# Shaping an antibody Fv against a Fusobacterium FeoA family protein

The site on this FeoA family protein from Fusobacterium poses a mixed chemical problem: exposed phenylalanines and aliphatic side chains lie among charged and polar groups. A binder must cover the greasy surface while giving nearby charges either partners or access to water.

Target sequence: MVVPLAFAEQNKYFTIKNINSSSREKITLAEKGICTGNKICLIKNTSDNFIVKIGQCQYVIGFGFARNIMVEC

Starting Fv: VH: QVQLVQSGAEVKKPGASVKVSCKASGYNFLQHLHHWVRQAPGQGLEWMGRIFPELGIIKYAPRLQDRVTMTRDTSTSTVYMELSSLRSEDTAVYYCASDLGIGMYWGQGTTVTVSS VL: DVVMTQSPLSLPVTLGQPASISCKSSQSLVGLLLDSTVNWFQQRPGQSPRRLIYQTSNRSPGVPDRFSGSGSGTDFTLKISRVEAEDVGVYYCLQEFFKPDLFGQGTRLEIK

This is the structural model for those sequences.
Amino acid sequence: MVVPLAFAEQNKYFTIKNINSSSREKITLAEKGICTGNKICLIKNTSDNFIVKIGQCQYVIGFGFARNIMVEC
Amino acid sequence: QVQLVQSGAEVKKPGASVKVSCKASGYNFLQHLHHWVRQAPGQGLEWMGRIFPELGIIKYAPRLQDRVTMTRDTSTSTVYMELSSLRSEDTAVYYCASDLGIGMYWGQGTTVTVSS
Amino acid sequence: DVVMTQSPLSLPVTLGQPASISCKSSQSLVGLLLDSTVNWFQQRPGQSPRRLIYQTSNRSPGVPDRFSGSGSGTDFTLKISRVEAEDVGVYYCLQEFFKPDLFGQGTRLEIK
């Protein structure tokens, strides 16, 4: 089942299947390890922000990007 | 080709309910957000809420959350919006929209008229 | 609650001249990785809206390059470099950074 990261179960790692963003945004995300085939974890889902983890790094992203990162559950 | 086809126009009395449908085709219905947006005559767009069909996850606009219900039928690739306790100010064109990320597609609109 | 405030609300423009529409957020739309998720929509008379700009600055497929978006934090701008007759309509901004989506009140663009 492929779902937006914004709706994924917290504190589990999932494989990124695709990202529904522009090439510019995909490059920025890929520089941080957020790209197809890599594993990502949703650490915290708040009303304001999404905290995501890639390897040992954590990042804050908005809902519009969290819903465009598609993961396999 | 992506297509969103909405149900026909409705005339309702105050206090009634209306249920508008939006049938999707040409994309993976389950994997994309679907929005409802309304527009009263001569007014701007008002976001009503969104639904993610695969999981049935919904977010309603706070102003409408007590009166709006969004559902989907995954077997027919259709989303629904039901608005209860209708008032004259609910007279509007109701749009569904699907956000595929870099592309966004809109239905043709459904006119709902609430008249006493 | 995040409020998106557009200005101007009415924008008469001479054909071929530039136009600029402002949208201000009541709260900063800032993330550590990617800051803003502001969309711009155009609604031509009698038509459904269409998205012109997504994620602040990306043109949707089929949108002419005379349209551009920019901004960050609280201040966002849609620019039309040379207004054409087909650009008549109402323009709306929408933020998707916070969970409740809210449109701006709209800017009516007219040819004077």

Every structure and outcome here is a computed prediction, not a laboratory measurement. Numbering runs sequentially along each chain and follows no antibody scheme. Binder residues are marked VH or VL, and each variant is built on and compared with the incumbent, the best design so far.

## VH p.Ile57Gly, VH p.Asp99Leu and VL p.Ser36Thr

VH Ile57 in CDR-H2 rests against target Phe7, VH Asp99 in CDR-H3 forms a salt bridge with target Arg67, and VL Ser36 in CDR-L1 has no steady partner. With these substitutions, predicted engagement fades sharply.

No reliable pose emerges. Removing both a hydrophobic contact and a charge pair is plausibly costly, though the effects cannot be separated. The starting design stays.

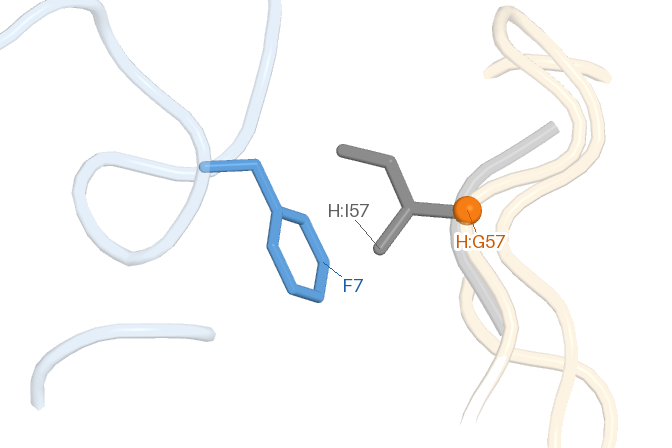
VH p.Ile57Gly is laid onto the earlier pose, with the old side chain gray, the new residue orange and target Phe7 blue. The close-ups each come from a single predicted structure, whose polar contacts are dashed; the text goes by what most predictions agree on, which may be fewer bonds.

## VH p.Ile57Leu and VL p.Ser36Phe

VH Ile57, against target Phe7, changes its branching, while the unengaged VL Ser36 gains a ring. The pair seems to diminish predicted affinity greatly.

The complex cannot be placed with confidence, so contacts offer no explanation. Neither substitution is kept.

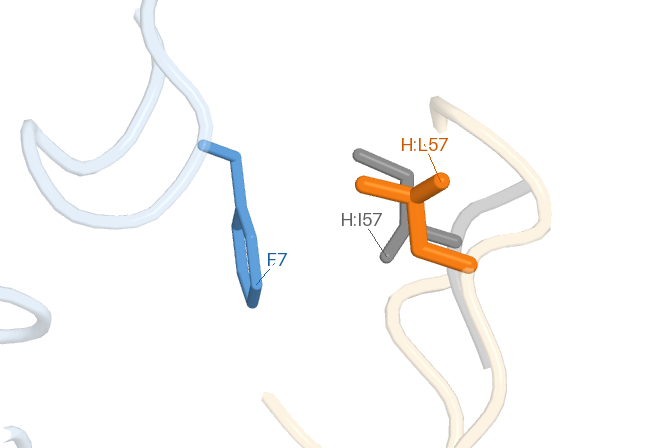
VH p.Ile57Leu is shown beside target Phe7.

## VL p.Phe97Ser

In CDR-L3, VL Phe97 lies against target Gly62 and shares a backbone hydrogen bond with target Phe63. With serine here, interaction is predicted to be favored.

VL Ser97 instead hydrogen-bonds to target Asp48, and neighboring VL Phe98 gains target Phe50. A small hydroxyl donor probably suits this acidic loop better than a ring does. This variant becomes the incumbent.

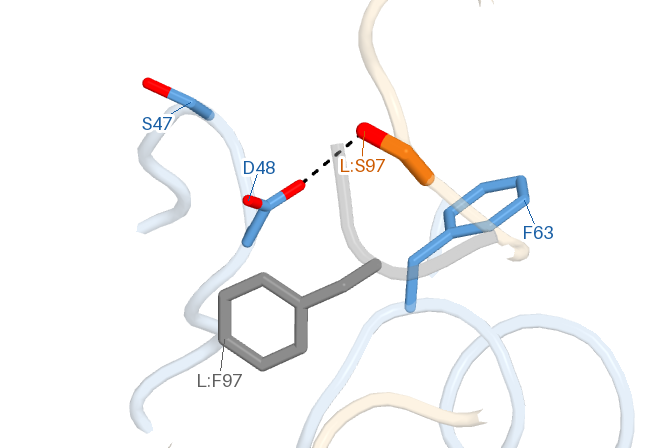
VL p.Phe97Ser appears with target Ser47, Asp48 and Phe63, the old binder laid onto the new pose.

## VL p.Thr37Leu

VL Thr37 in CDR-L1 touches target Phe65. For leucine against this target, the prediction is unfavorable.

Leucine reaches target Gly64 as well, and VL Leu32 gains target Tyr59, but VL Leu34 loses target Leu29. The extra bulk may displace the loop, outweighing the added contacts. Threonine stays.

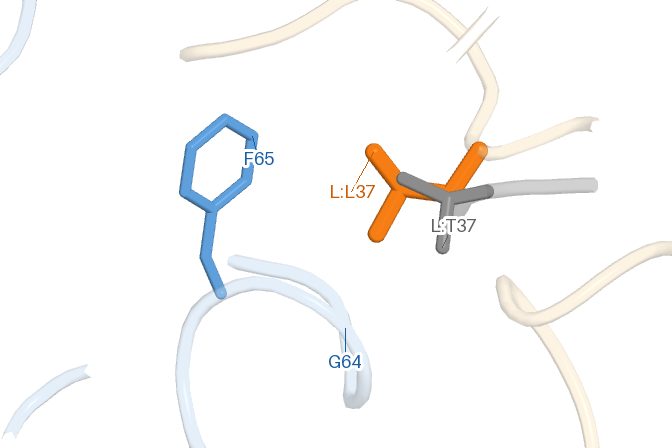
VL p.Thr37Leu is shown with target Gly64 and Phe65.

## VH p.Leu100Ile, VL p.Gly31Val and VL p.Ser36Ala

VH Leu100 in CDR-H3 grazes target Asn20, VL Gly31 in CDR-L1 brushes target Asn49, and VL Ser36 remains unengaged. At first pass, these substitutions seem to hurt predicted binding badly.

No dependable pose results. Valine might forbid a backbone shape that glycine allows, but nothing isolates that effect. The incumbent stands.

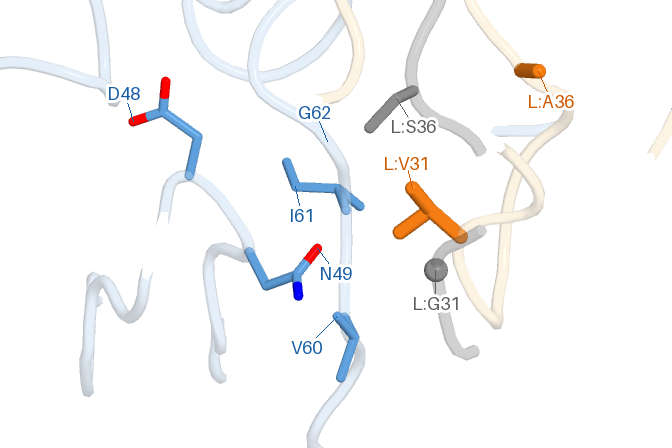
VL p.Gly31Val and p.Ser36Ala appear with target Asp48, Asn49 and Val60 through Gly62.

## VH p.Phe52Tyr and VL p.Phe98Glu

VH Phe52 in CDR-H2 covers target Val3, Pro4 and Phe7, while VL Phe98 in CDR-L3 meets target Phe50 and Phe63. Predicted affinity improves over the incumbent.

Tyrosine retains target Pro4 and Phe7, and glutamate retains target Phe63. VL Leu29 gains target Asp48 and VL Leu32 gains target Ile61, while some VH contacts with the target's N-terminus lapse. The Fv may settle more snugly on its VL side, though neither substitution can be credited alone. Both carry forward.

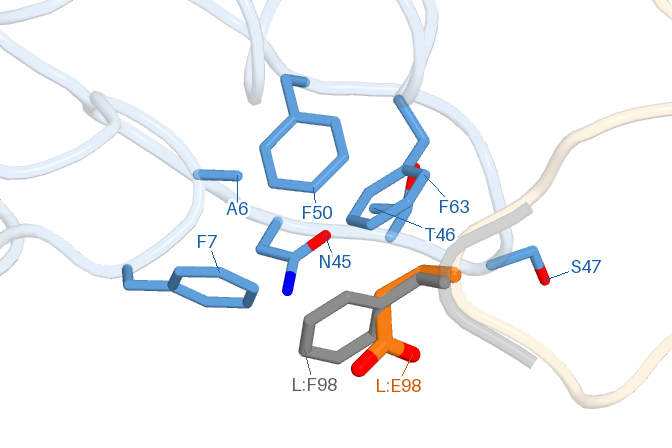
VL p.Phe98Glu is shown among target residues including Ser47, Phe50 and Phe63.

## VH p.Leu33Phe and VL p.Leu34Ala

VH Leu33 in CDR-H1 contacts target Phe7, Phe63 and Arg67; VL Leu34 in CDR-L1 contacts target Thr28, Leu29 and Phe65. This variant's modelled engagement likely fades.

The new ring misses target Phe63, and alanine finds no lasting partner. The backbone hydrogen bond to target Val60 passes from VL Leu33 to VL Leu32. Lost hydrophobic packing may go uncompensated in this setting, and the variant is set aside.

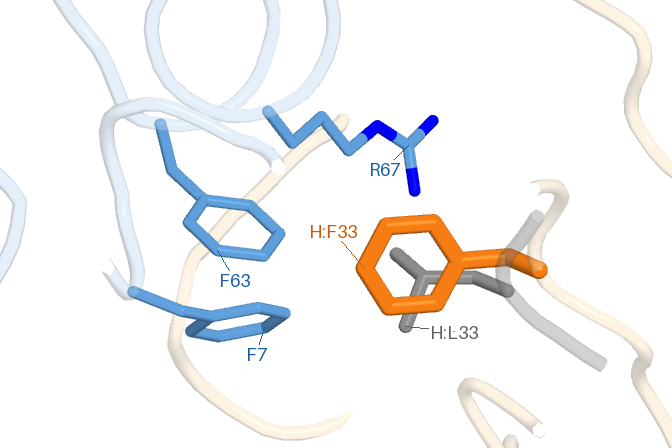
VH p.Leu33Phe is shown with target Phe7, Phe63 and Arg67.

## VL p.Leu29Gln, p.Gln55Ile and p.Glu98Leu

VL Leu29, Gln55 and Glu98, one in each CDR, touch target Asp48, Phe65 and Phe63 respectively. Replacing them seems to diminish predicted affinity severely.

Each substitution swaps polar and nonpolar character, but without a trustworthy pose the cause remains open. None is retained.

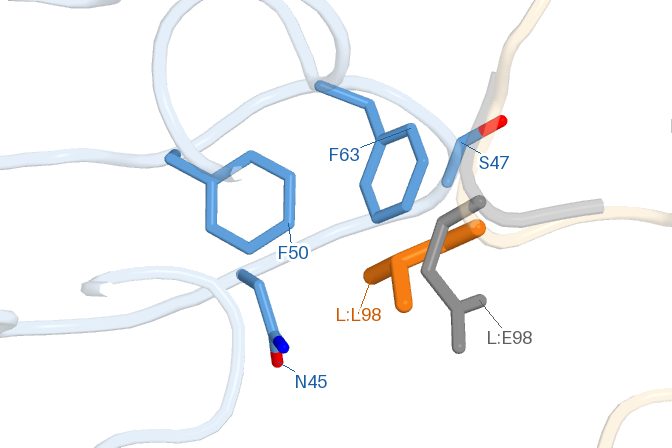
VL p.Glu98Leu appears with target Asn45, Ser47, Phe50 and Phe63.

## VL p.Leu29Val

VL Leu29 in CDR-L1 leans on target Asp48. With valine, interaction is predicted to be strongly disfavored.

The shorter side chain loses steady contact, and VL Leu32 lets go of target Ile61. Leucine's reach probably helps position the loop, which hydrophobicity alone cannot do. Leucine stays.

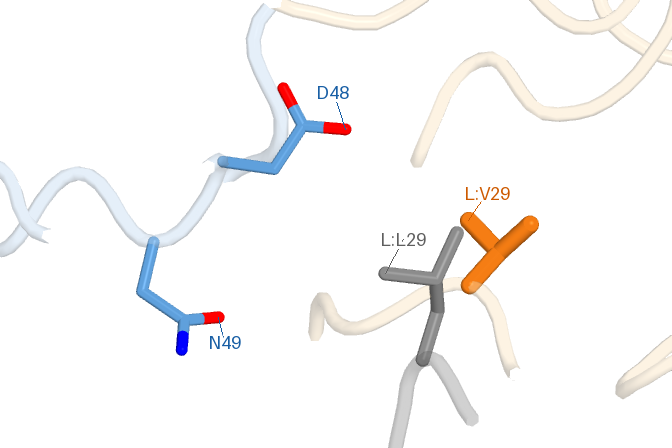
VL p.Leu29Val is shown with target Asp48 and Asn49.

## VH p.Gly101Gln, VH p.Ile102Gln and VL p.Gln55Leu

In CDR-H3, VH Gly101 skims target Asn20, Arg67 and Asn68, and VH Ile102 meets target Ser21. VL Gln55 in CDR-L2 lies against target Phe65. For this combination, the prediction is highly unfavorable.

VH Gln101 reaches target Asn20, VH Gln102 disengages, and VL Leu55 shifts to target Gly64. Contacts elsewhere with target Asp48, Ile61 and Phe63 disappear, suggesting a disturbance across the interface. The incumbent remains.

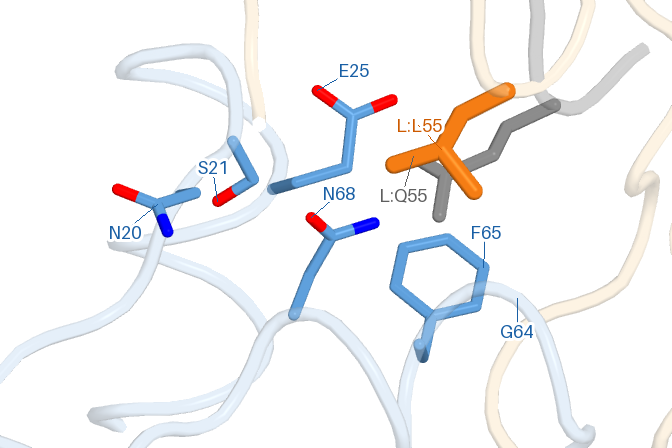
VL p.Gln55Leu appears among target residues including Ser21, Gly64 and Phe65.

## VH p.Glu54Leu

VH Glu54 in CDR-H2 lightly brushes target Met1, Val2 and Val3. On a quick reading, leucine seems to hurt predicted binding greatly.

It settles against target Met1, and VL Gln55 gains a hydrogen bond to the backbone of target Gly64. These gains do not explain the decline. Glutamate, which stays, may better suit a solvated edge near the target's positive amino terminus.

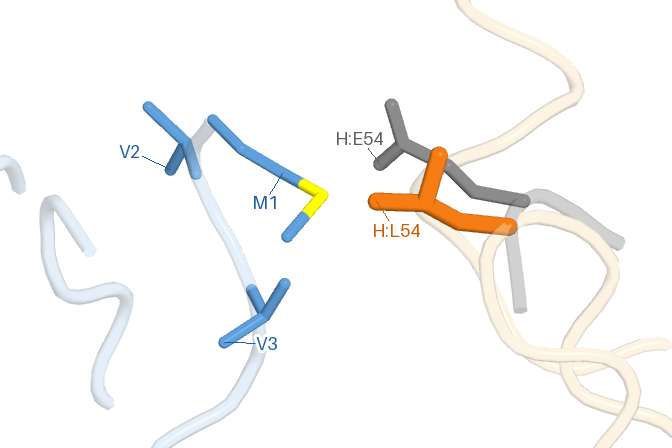
VH p.Glu54Leu is shown with target Met1, Val2 and Val3.

## VH p.Leu33Ile, VL p.Leu29Arg and VL p.Glu96Ser

VH Leu33 touches target Phe7, Phe63 and Arg67, and VL Leu29 touches target Asp48. VL Glu96 in CDR-L3 contacts target Phe63 and forms a salt bridge with target Arg67. Predicted affinity falls far below the incumbent's.

No convincing pose appears. Losing the carboxylate is a plausible cause, as is replacing the sensitive VL Leu29. The variant is dropped.

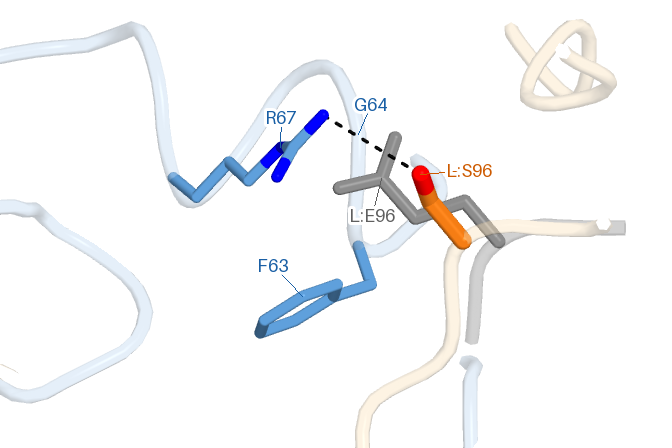
VL p.Glu96Ser appears with target Phe63, Gly64 and Arg67.

## VH p.Leu33Phe, VH p.Leu100Asp and VL p.Leu34Ala

VH Leu33 still contacts target Phe7, Phe63 and Arg67, and VL Leu34 target Thr28, Leu29 and Phe65. VH Leu100 only grazes target Asn20. This variant's modelled engagement likely intensifies.

VH Phe33 keeps all of leucine's partners, VL Ala34 disengages, and VH Asp100 lightly touches target Asn20, Arg67 and Asn68. VH Ile102 gains target Asn20, and VL Leu32 forms a backbone hydrogen bond with target Val60.

Without the aspartate, the other two substitutions lose to this same incumbent, so VH p.Leu100Asp makes the difference in this background. Negative charge near target Arg67 probably helps, although no new salt bridge appears. All three carry forward.

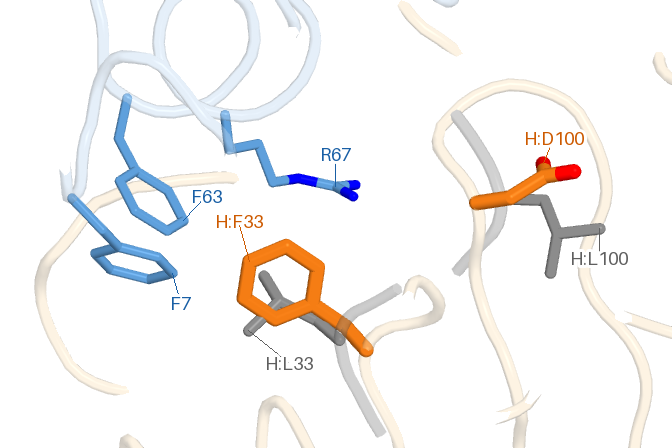
VH p.Leu33Phe and p.Leu100Asp are shown with target Phe7, Phe63 and Arg67.

## VL p.Asp35Lys

VL Asp35 in CDR-L1 has no consistent target contact. Reversing its charge seems to diminish predicted affinity steeply.

Lysine just reaches target Phe65, and the loop's contacts reshuffle: VL Leu33 leaves target Glu25 and Thr28 for target Val60 and Ile61. Aspartate may support the loop's shape or complement target Arg24 at a distance. It stays.

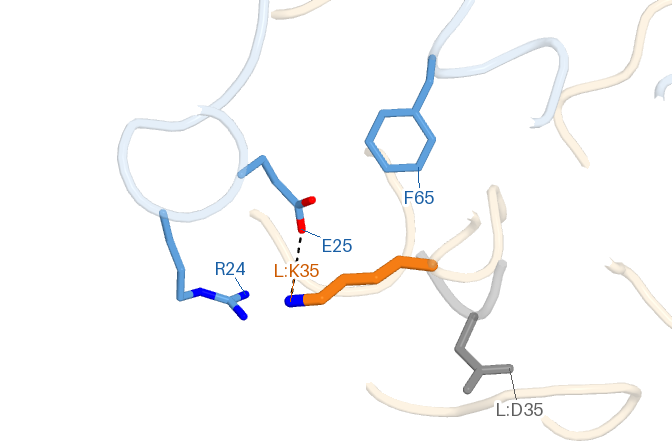
VL p.Asp35Lys appears with target Arg24, Glu25 and Phe65.

## VH p.Ile57Trp and p.Asp99Tyr

VH Ile57 adjoins target Phe7, and VH Asp99 pairs with target Arg67. With aromatics at both positions, interaction is predicted to be heavily disfavored.

The pose is unresolved. Crowding, the missing charge or both could be responsible, and neither substitution is kept.

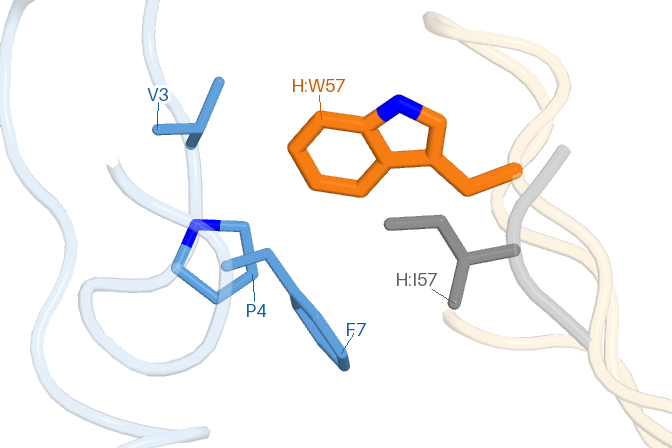
VH p.Ile57Trp is shown with target Val3, Pro4 and Phe7.

## What the target wants

The best design carries VH p.Leu33Phe, p.Phe52Tyr and p.Leu100Asp with VL p.Leu34Ala, p.Phe97Ser and p.Phe98Glu. Its interface is confidently modelled, and its predicted binding is far better than the starting design's.

Final Fv: VH: QVQLVQSGAEVKKPGASVKVSCKASGYNFLQHFHHWVRQAPGQGLEWMGRIYPELGIIKYAPRLQDRVTMTRDTSTSTVYMELSSLRSEDTAVYYCASDDGIGMYWGQGTTVTVSS VL: DVVMTQSPLSLPVTLGQPASISCKSSQSLVGLLADSTVNWFQQRPGQSPRRLIYQTSNRSPGVPDRFSGSGSGTDFTLKISRVEAEDVGVYYCLQESEKPDLFGQGTRLEIK

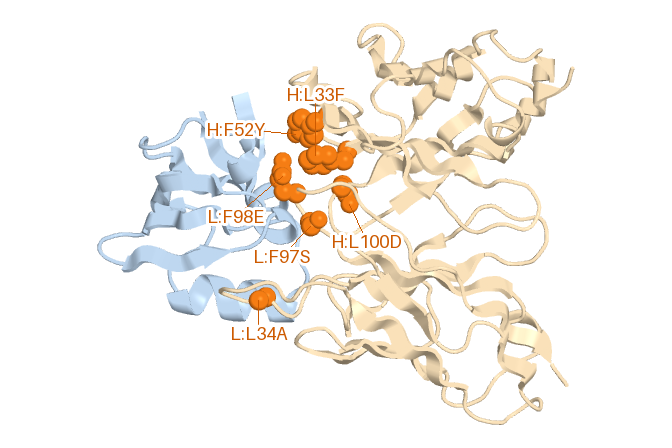
The final complex shows the target in pale blue, the binder in pale orange and the substituted side chains as orange spheres.

The predictions favor acidic side chains around target Arg67: VH Asp99 and VL Glu96 form salt bridges, with VH Asp100 nearby. They also favor aromatic and aliphatic cover for target Phe7, from VH Phe33, Tyr52, Leu55 and Ile57, with VH Phe33 extending to target Phe63. Near target Asp48, they prefer a small hydrogen-bond donor at VL 97 and leucine's reach at VL 29, while VL Leu32 and Leu33 supply hydrophobic packing further along the site.

Single substitutions argue against shortening VL Leu29, enlarging VL Thr37, making VH Glu54 hydrophobic or reversing the charge of VL Asp35. Replacing VH Ile57 or either salt-bridging acid also looks risky, although that evidence comes only from combined substitutions.